Designing a nanobody against an Arcobacteraceae cold-shock protein

The target is a cold-shock protein from Arcobacteraceae, one of a family of small proteins that bind single-stranded nucleic acids. The site is a patch of aromatic side chains on its strands, bordered by charged residues.

Target sequence: MSNRYNGTVKWFNNEKGFGFIQLEDGTKDIFVHYREVNNTGYERVSLDENQKVSFLIGNNEKGDFAQDVEKI

Starting nanobody sequence: ELQLVESGGGLVQAGGSLTVSCAASGSISSMDILGWSRQAPGKERELVAEIFSDGGTYYADTVKGRFTISRDNAKNTLYLQMNSLKPEDTAMYYCAALEIYRPGQSYREYWGQGTQVTVSG

Structure prediction before any mutation:
Amino acid sequence: MSNRYNGTVKWFNNEKGFGFIQLEDGTKDIFVHYREVNNTGYERVSLDENQKVSFLIGNNEKGDFAQDVEKI
Amino acid sequence: ELQLVESGGGLVQAGGSLTVSCAASGSISSMDILGWSRQAPGKERELVAEIFSDGGTYYADTVKGRFTISRDNAKNTLYLQMNSLKPEDTAMYYCAALEIYRPGQSYREYWGQGTQVTVSG
């Protein structure tokens, strides 16, 4: 069973395609690539500072990262 | 400090193919994003293609279907295969690497010196 988290985009560099999401409880910031932001497709998706999002948290050798990010 | 050196540029006829390579002085497996950008005379540098640590890719609309980015982590080398070349593809092609540090939310960019691709036709 997957737990979804809520958070707010702290910053996102649209040119570089990455940023950080602050968890709703304020405990940490989670890395996000644009490829994990759920929009279909063929264009580079962007996020704006202060955008509310829901997401899953994955882990890899570089640390935690956001997966399946949805704007809410 | 990572150093990037491009090679493989040259003169090619329109409709032809060319592969440019980017050799890194160290490991590229830890880089979050690797990519190619290009700059034609009198124009701003534009992003051409990116490849991410998980293998995902991005291509500018102007090159989709014609160019393919790839990497060989064992050889610390990034490639750009360019097919169906047009005179509009004439530019200096630059390799770049981006390393993201999660503590402090900082990053470093590394750029090569570029390799010239000239498409005549």
């Amino acid at each position: 069973m997957s737990n979804r988290y809520n958070g707010t985009v702290k910053w996102f560099n649209n040119e570089k395609g990455f940023g950080f999401i602050q968890l709703e409880d304020g405990t940490k910031d989670i890395f996000v690539h644009y490829r994990e932001v759920n929009n279909t497709g063929y264009e580079r998706v962007s996020l704006d500072e202060n955008q509310k999002v829901s997401f899953l948290i994955g882990n890899n050798e570089k640390g935690d990262f956001a997966q399946d990010v949805e704007k809410i | 400090e990572l150093q990037l050196v491009e090679s493989g540029g040259g003169l090619v006829q329109a409709g032809g193919s060319l592969t440019v390579s980017c050799a890194a002085s160290g490991s590229i497996s830890s880089m979050d994003i690797l990519g190619w950008s290009r700059q034609a005379p009198g124009k701003e540098r534009e992003l051409v293609a990116e490849i991410f640590s998980d293998g995902g890719t991005y291509y500018a609309d102007t090159v989709k279907g014609r160019f393919t980015i790839s990497r060989d982590n064992a050889k610390n080398t990034l490639y750009l295969q360019m097919n169906s070349l047009k005179p509009e593809d004439t530019a200096m092609y630059y390799c770049a690497a981006l390393e993201i540090y999660r503590p402090g939310q900082s990053y470093r960019e590394y750029w090569g010196q570029g390799t010239q691709v000239t498409v005549s036709g």

Numbering is sequential along each chain, with no antibody scheme. All structures and binding effects here are computed, not measured.

Initially, the binder's CDR3 lays L98, I100, R102 and Y107 across target F18, F20 and F31, while its Q105 hydrogen-bonds to target W11 and D29. CDR2 meets target H33 and Y34. Binder D32, D54 and E109 form salt bridges with target K62, R35 and K16, respectively. Each variant is made from the best design so far, the incumbent, and compared with it.

I33T in CDR1 with E99F in CDR3 is expected to improve binding. Position 33 gives up a glancing contact with target H33, position 99 still only grazes target K62, and binder S30 loses its backbone hydrogen bond to that lysine. These contacts do not explain the gain. Both mutations are carried forward.

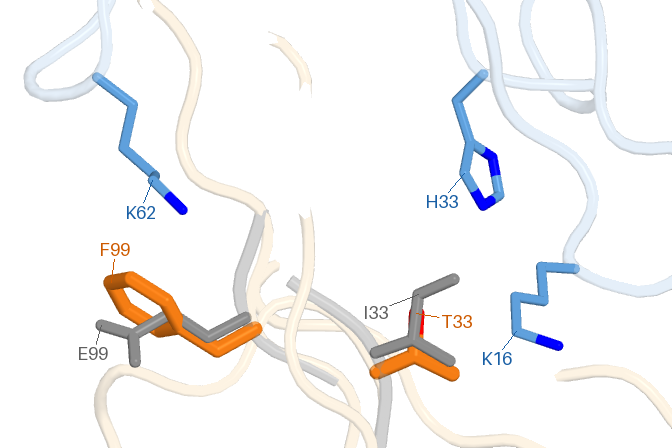
I33T and E99F near target K16, H33 and K62, with old side chains gray, new ones orange and target residues blue. Each close-up shows one of several predicted models, with close polar atoms joined by dashes; the text goes by what most predictions agree on, which may be fewer bonds.

With Y107D in CDR3, predicted binding appears essentially unaffected. Like the tyrosine, the aspartate rests against target K16 and F18. It adds a salt bridge to K16 while binder E109 loses its own, so the exchange may simply cancel. The incumbent stays.

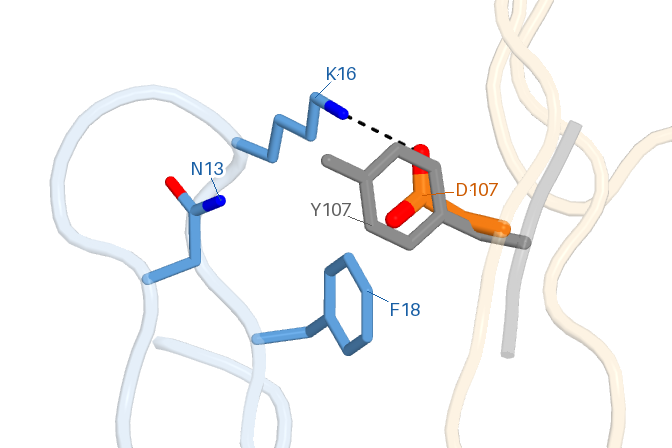
Y107D beside target N13, K16 and F18.

The prediction for Q105I in CDR3 is much worse binding. The glutamine hydrogen-bonds to target W11 and D29 and lies against F20. An isoleucine side chain cannot make those bonds, which may be why the variant has no reliable placement on the target. Q105 is retained.

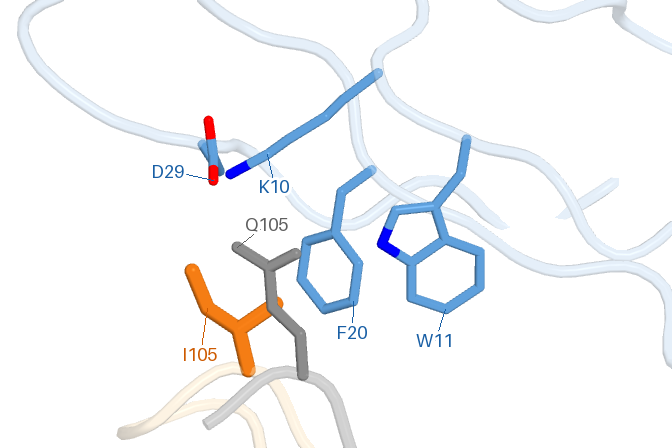
Q105I among target K10, W11, F20 and D29.

The G104A variant should, by computation, bind more tightly than the incumbent. Neither residue at this CDR3 position makes a lasting target contact. Alanine restricts the backbone more than glycine does, so it may steady the loop next to binder Q105. The mutation is kept.

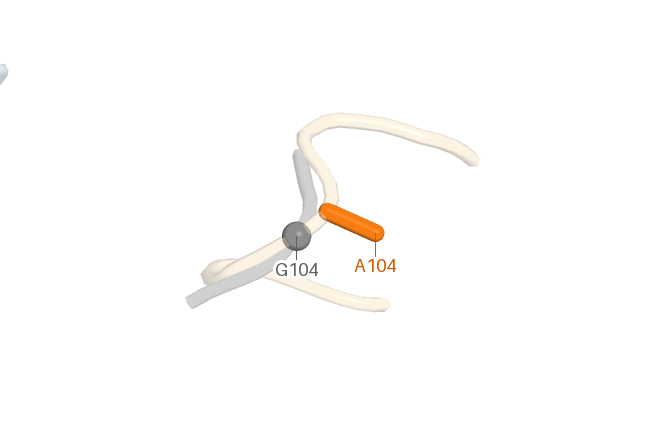
G104A, with no target residue near enough to be drawn.

Swapping in Y107D, now alongside A104, is predicted to leave a far weaker binder. The tyrosine sits on target K16 and F18, whereas the variant finds no dependable pose and is dropped. The same mutation was neutral with G104, so perhaps the alanine-containing loop is less able to adjust.

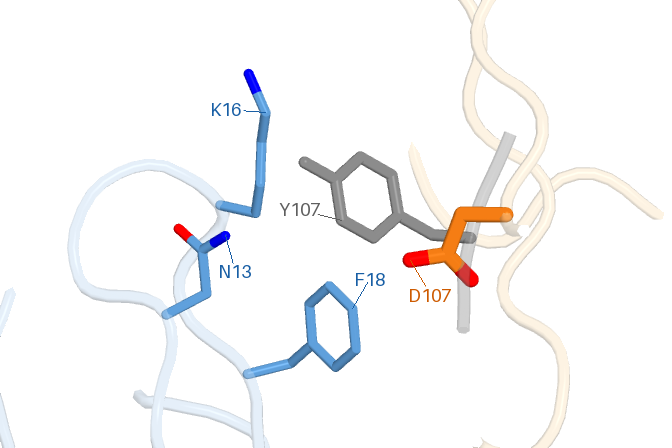
Y107D laid onto the earlier design's pose, beside target N13, K16 and F18.

Introducing R102P and Y107D together into CDR3 sharply lowers the computed affinity. The pair removes an arginine lying against target F20, F31 and K62 as well as the tyrosine on K16 and F18, and no trustworthy complex emerges. Since Y107D alone fares similarly, this says little about the proline. Neither is adopted.

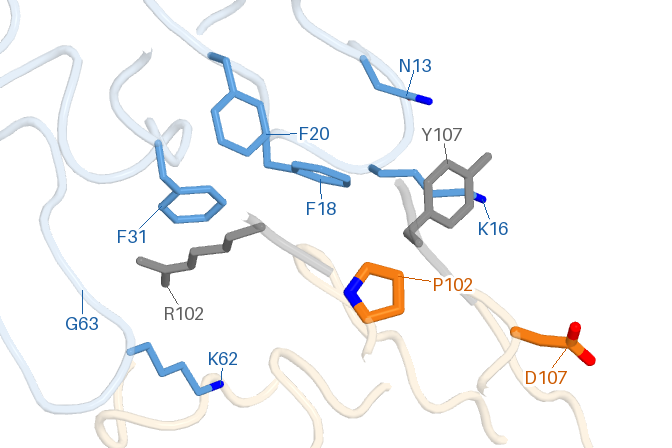
R102P and Y107D laid onto the earlier design's pose, near target K16, F18, F20, F31 and K62.

S30G in CDR1 with R102P is expected to leave binding about as it is. The glycine loses a faint contact with target K62, and the proline keeps F20 and K62 but not F31. Binder F99 settles against K62 while binder L98 leaves target F18. Gains and losses may balance, and the incumbent stands.

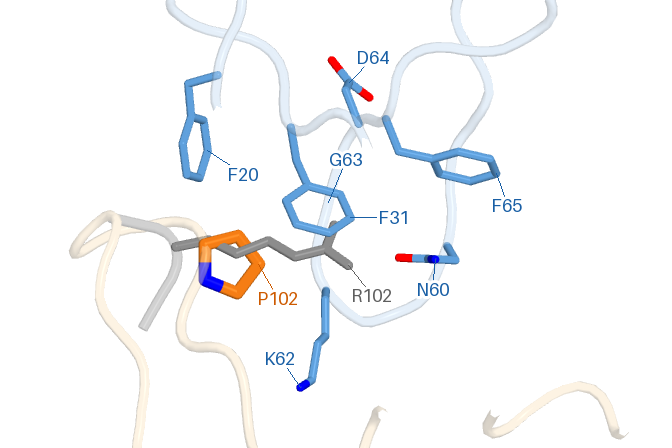
R102P with nearby target residues, including F20, F31 and K62.

With G56A and Y58L in CDR2, modelled binding appears diminished. Position 56 only brushes target R35 either way, while position 58 shifts from target R44 to Y34 and R35. Binder E50 loses its salt bridge to R44, and binder F52 comes off Y34. Disturbing this edge of the interface plausibly costs more than the leucine recovers, and the pair is set aside.

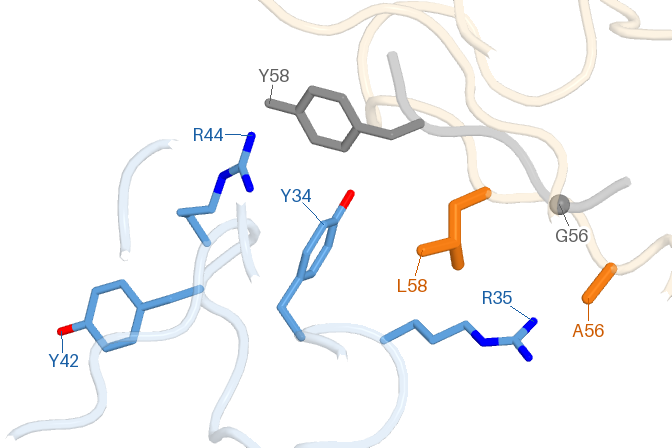
Y58L and G56A near target Y34, R35, Y42 and R44.

For Y107D with R108Y in CDR3, the prediction is much worse binding. Binder R108 has no persistent target contact to lose, and the variant cannot be placed with confidence. A tyrosine at 108 apparently does not make up for removing the one on target K16 and F18. The incumbent is unchanged.

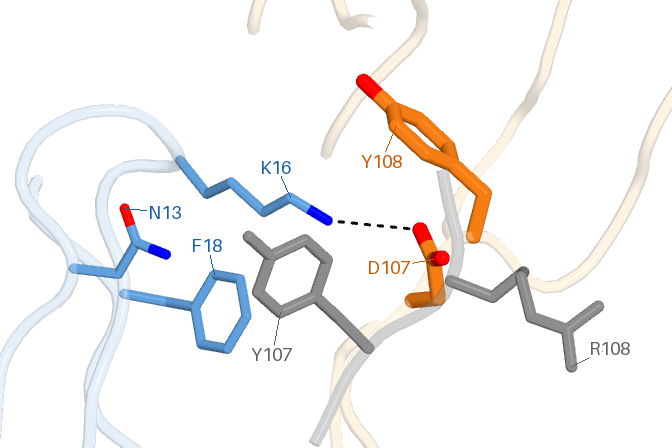
Y107D and R108Y near target N13, K16 and F18.

The variant with Y107D and R108T should bind more tightly than the incumbent, as modelled. D107 keeps the contacts with target K16 and F18 and takes over the K16 salt bridge from binder E109, while binder L98 also reaches K16. T108 makes no steady target contact, yet it is all that separates this variant from Y107D alone on the same incumbent. The β-branched threonine may favor a backbone shape that positions the aspartate. Both mutations go forward.

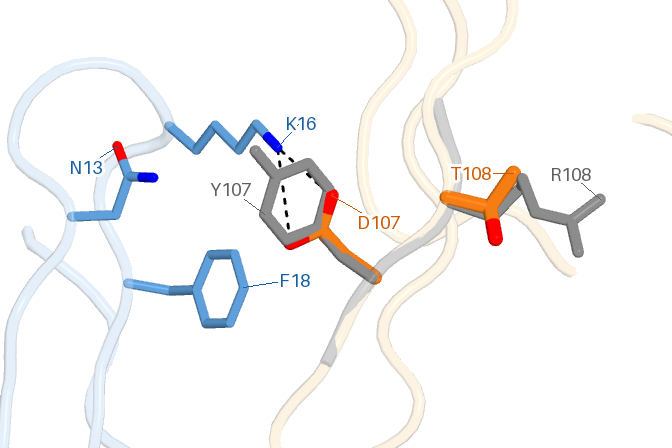
Y107D and R108T near target N13, K16 and F18.

Swapping in R102P and P103A in CDR3 is predicted to give a stronger binder. Position 102 loses target F31 but stays against K62, and no longer holds a positive charge beside that lysine. Position 103 has no stable contact before or after. Relief of repulsion could help, as could shifting the proline along the loop, but the earlier tie involving R102P cautions against crediting it alone. Both join the incumbent.

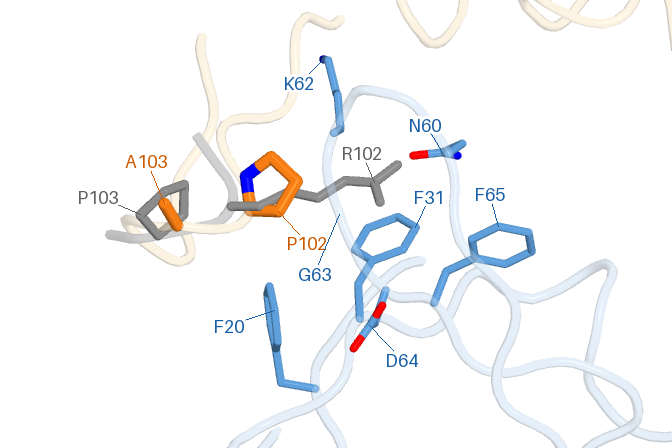
R102P and P103A with nearby target residues, including F20, F31 and K62.

Introducing F52D in CDR2 and Q105K in CDR3 greatly reduces the predicted affinity. The phenylalanine spans target H33, Y34 and R35, while the aspartate reaches only R35. K105 gains a salt bridge to target D29, but loses the glutamine's hydrogen bonds to K10, W11 and D29 and puts a like charge near K10. Binder P102 picks up target F31, and binder L98 leaves F18. Either mutation could account for the drop, and neither is kept.

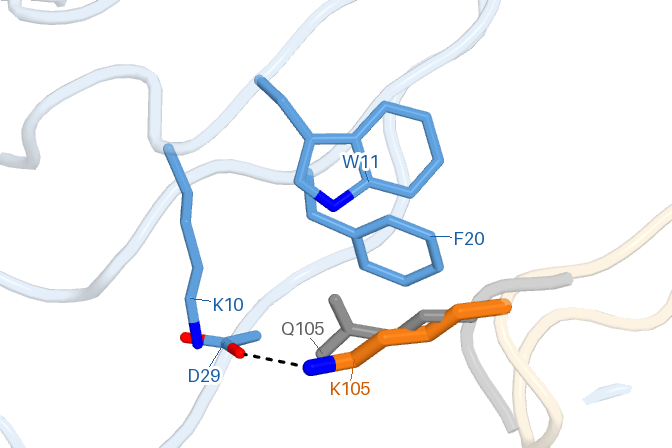
Q105K among target K10, W11, F20 and D29.

G56A in CDR2 with E109L in CDR3 is expected to make little difference to binding. The alanine still only skims target R35. The leucine lies against target K16, which the glutamate hardly reaches, but this may add little when binder D107 already pairs with the lysine. The incumbent remains.

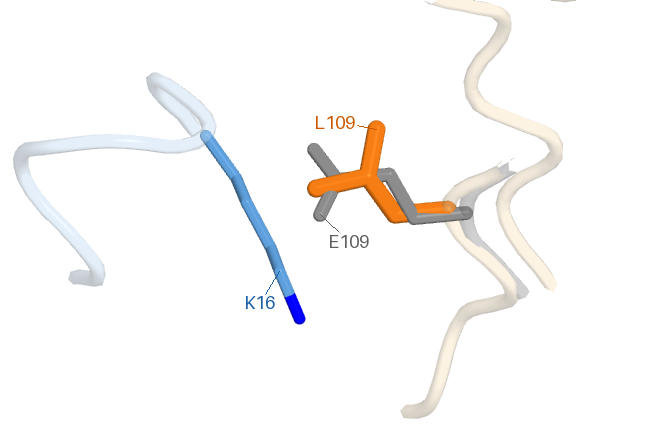
E109L beside target K16.

With D107E and E109R in CDR3, computed binding appears greatly diminished. E107 preserves the salt bridge to target K16 and the contact with F18, but binder L98 loses touch with both. The longer acid may displace the loop, or the arginine may be unwelcome on the fringe of K16. The two effects cannot be separated, and the variant is discarded.

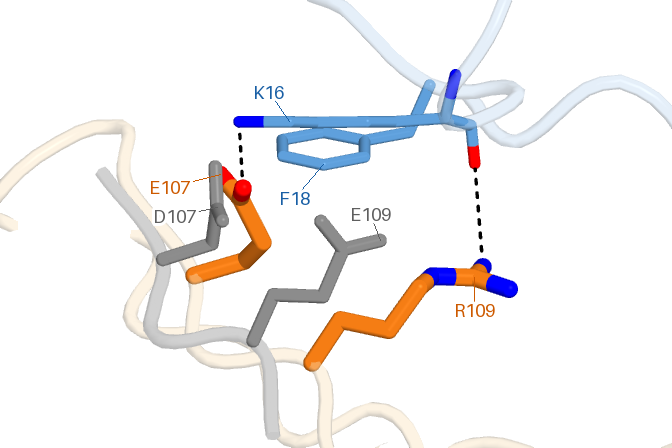
D107E and E109R near target K16 and F18.

The prediction for D54E in CDR2 with I100D in CDR3 is far worse binding. In the incumbent, D54 pairs with target R35, and I100 covers target F18 and F31 while its backbone hydrogen-bonds to K62. The variant has no reliable pose and is not kept. Burying a carboxylate against aromatic rings is probably costly, though lengthening the acid at 54 may matter too.

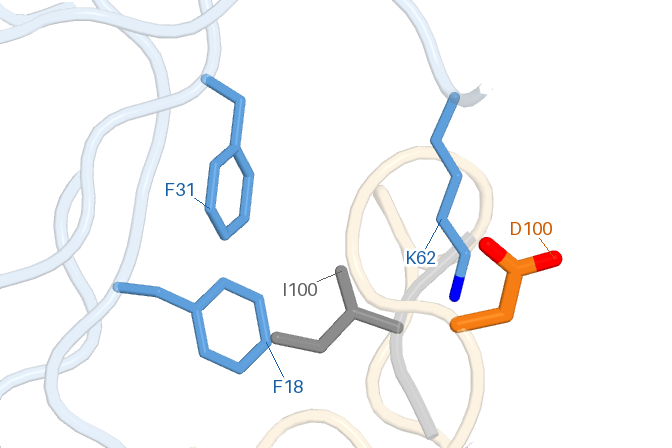
I100D near target F18, F31 and K62.

The variant with D54Y and I100M should, by prediction, bind far less tightly than the incumbent. Tyrosine removes the charge that pairs with target R35, and flexible methionine may fit target F18 and F31 less well than branched isoleucine. The placement is too uncertain to tell which matters, and D54 and I100 both stay.

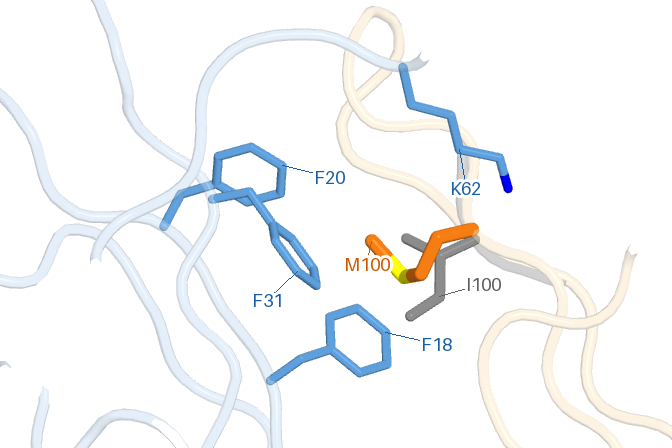
I100M near target F18, F20, F31 and K62.

Swapping in P102R and Q105K in CDR3 is predicted to leave a weaker binder. The arginine regains target F31 but brings positive charge back beside K62. The lysine again keeps target F20 and trades the glutamine's hydrogen bonds for a D29 salt bridge close to K10. Repulsion and lost hydrogen bonds may both contribute, and the pair is dropped.

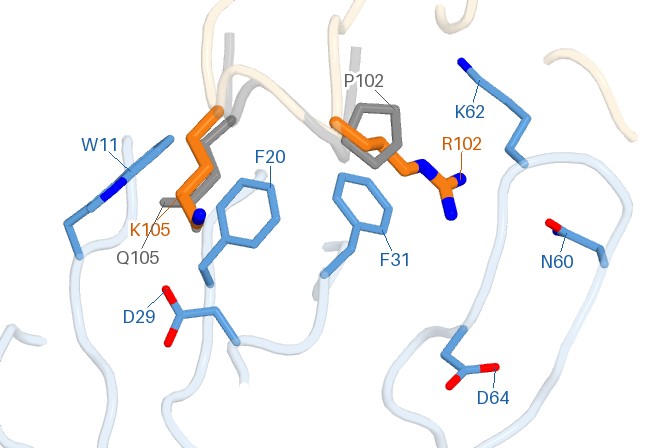
Q105K and P102R near target W11, F20, D29, F31 and K62.

The best design overall carries I33T, E99F, R102P, P103A, G104A, Y107D and R108T. It is predicted to bind far better than the starting nanobody, and its interface is modelled with confidence.

Final nanobody sequence: ELQLVESGGGLVQAGGSLTVSCAASGSISSMDTLGWSRQAPGKERELVAEIFSDGGTYYADTVKGRFTISRDNAKNTLYLQMNSLKPEDTAMYYCAALFIYPAAQSDTEYWGQGTQVTVSG

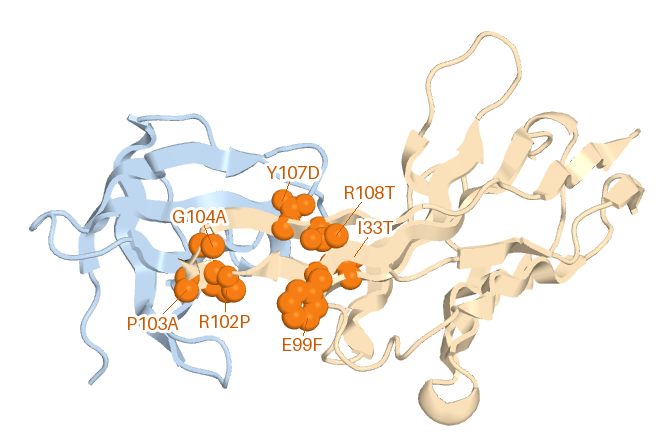
The final complex, with the target pale blue, the binder pale orange and side chains that differ from the start as orange spheres.

The predictions favor a binder that covers the aromatic patch with hydrophobic side chains and meets the surrounding basic residues with acids. In CDR3, that means L98 on target K16 and F18, I100 on F18 and F31, uncharged P102 against K62, and a neutral glutamine at 105 to hydrogen-bond with K10, W11 and D29. In CDR2, aromatic F52 spans target H33, Y34 and R35, Y58 rests on R44, and E50 hydrogen-bonds to Y34. Binder D32, D54 and D107 pair with target K62, R35 and K16, while framework R45 pairs with target E15.

They also favor particular residues that make no steady contact, namely alanine at 104 and, in that loop, threonine at 108 to accompany D107. They disfavor replacing Q105, or installing D107 beside A104 without that threonine. On the less direct evidence of paired mutations, they also argue against removing the CDR2 aromatics, altering D54 and I100, and placing positive charge near target K10, K16 or K62.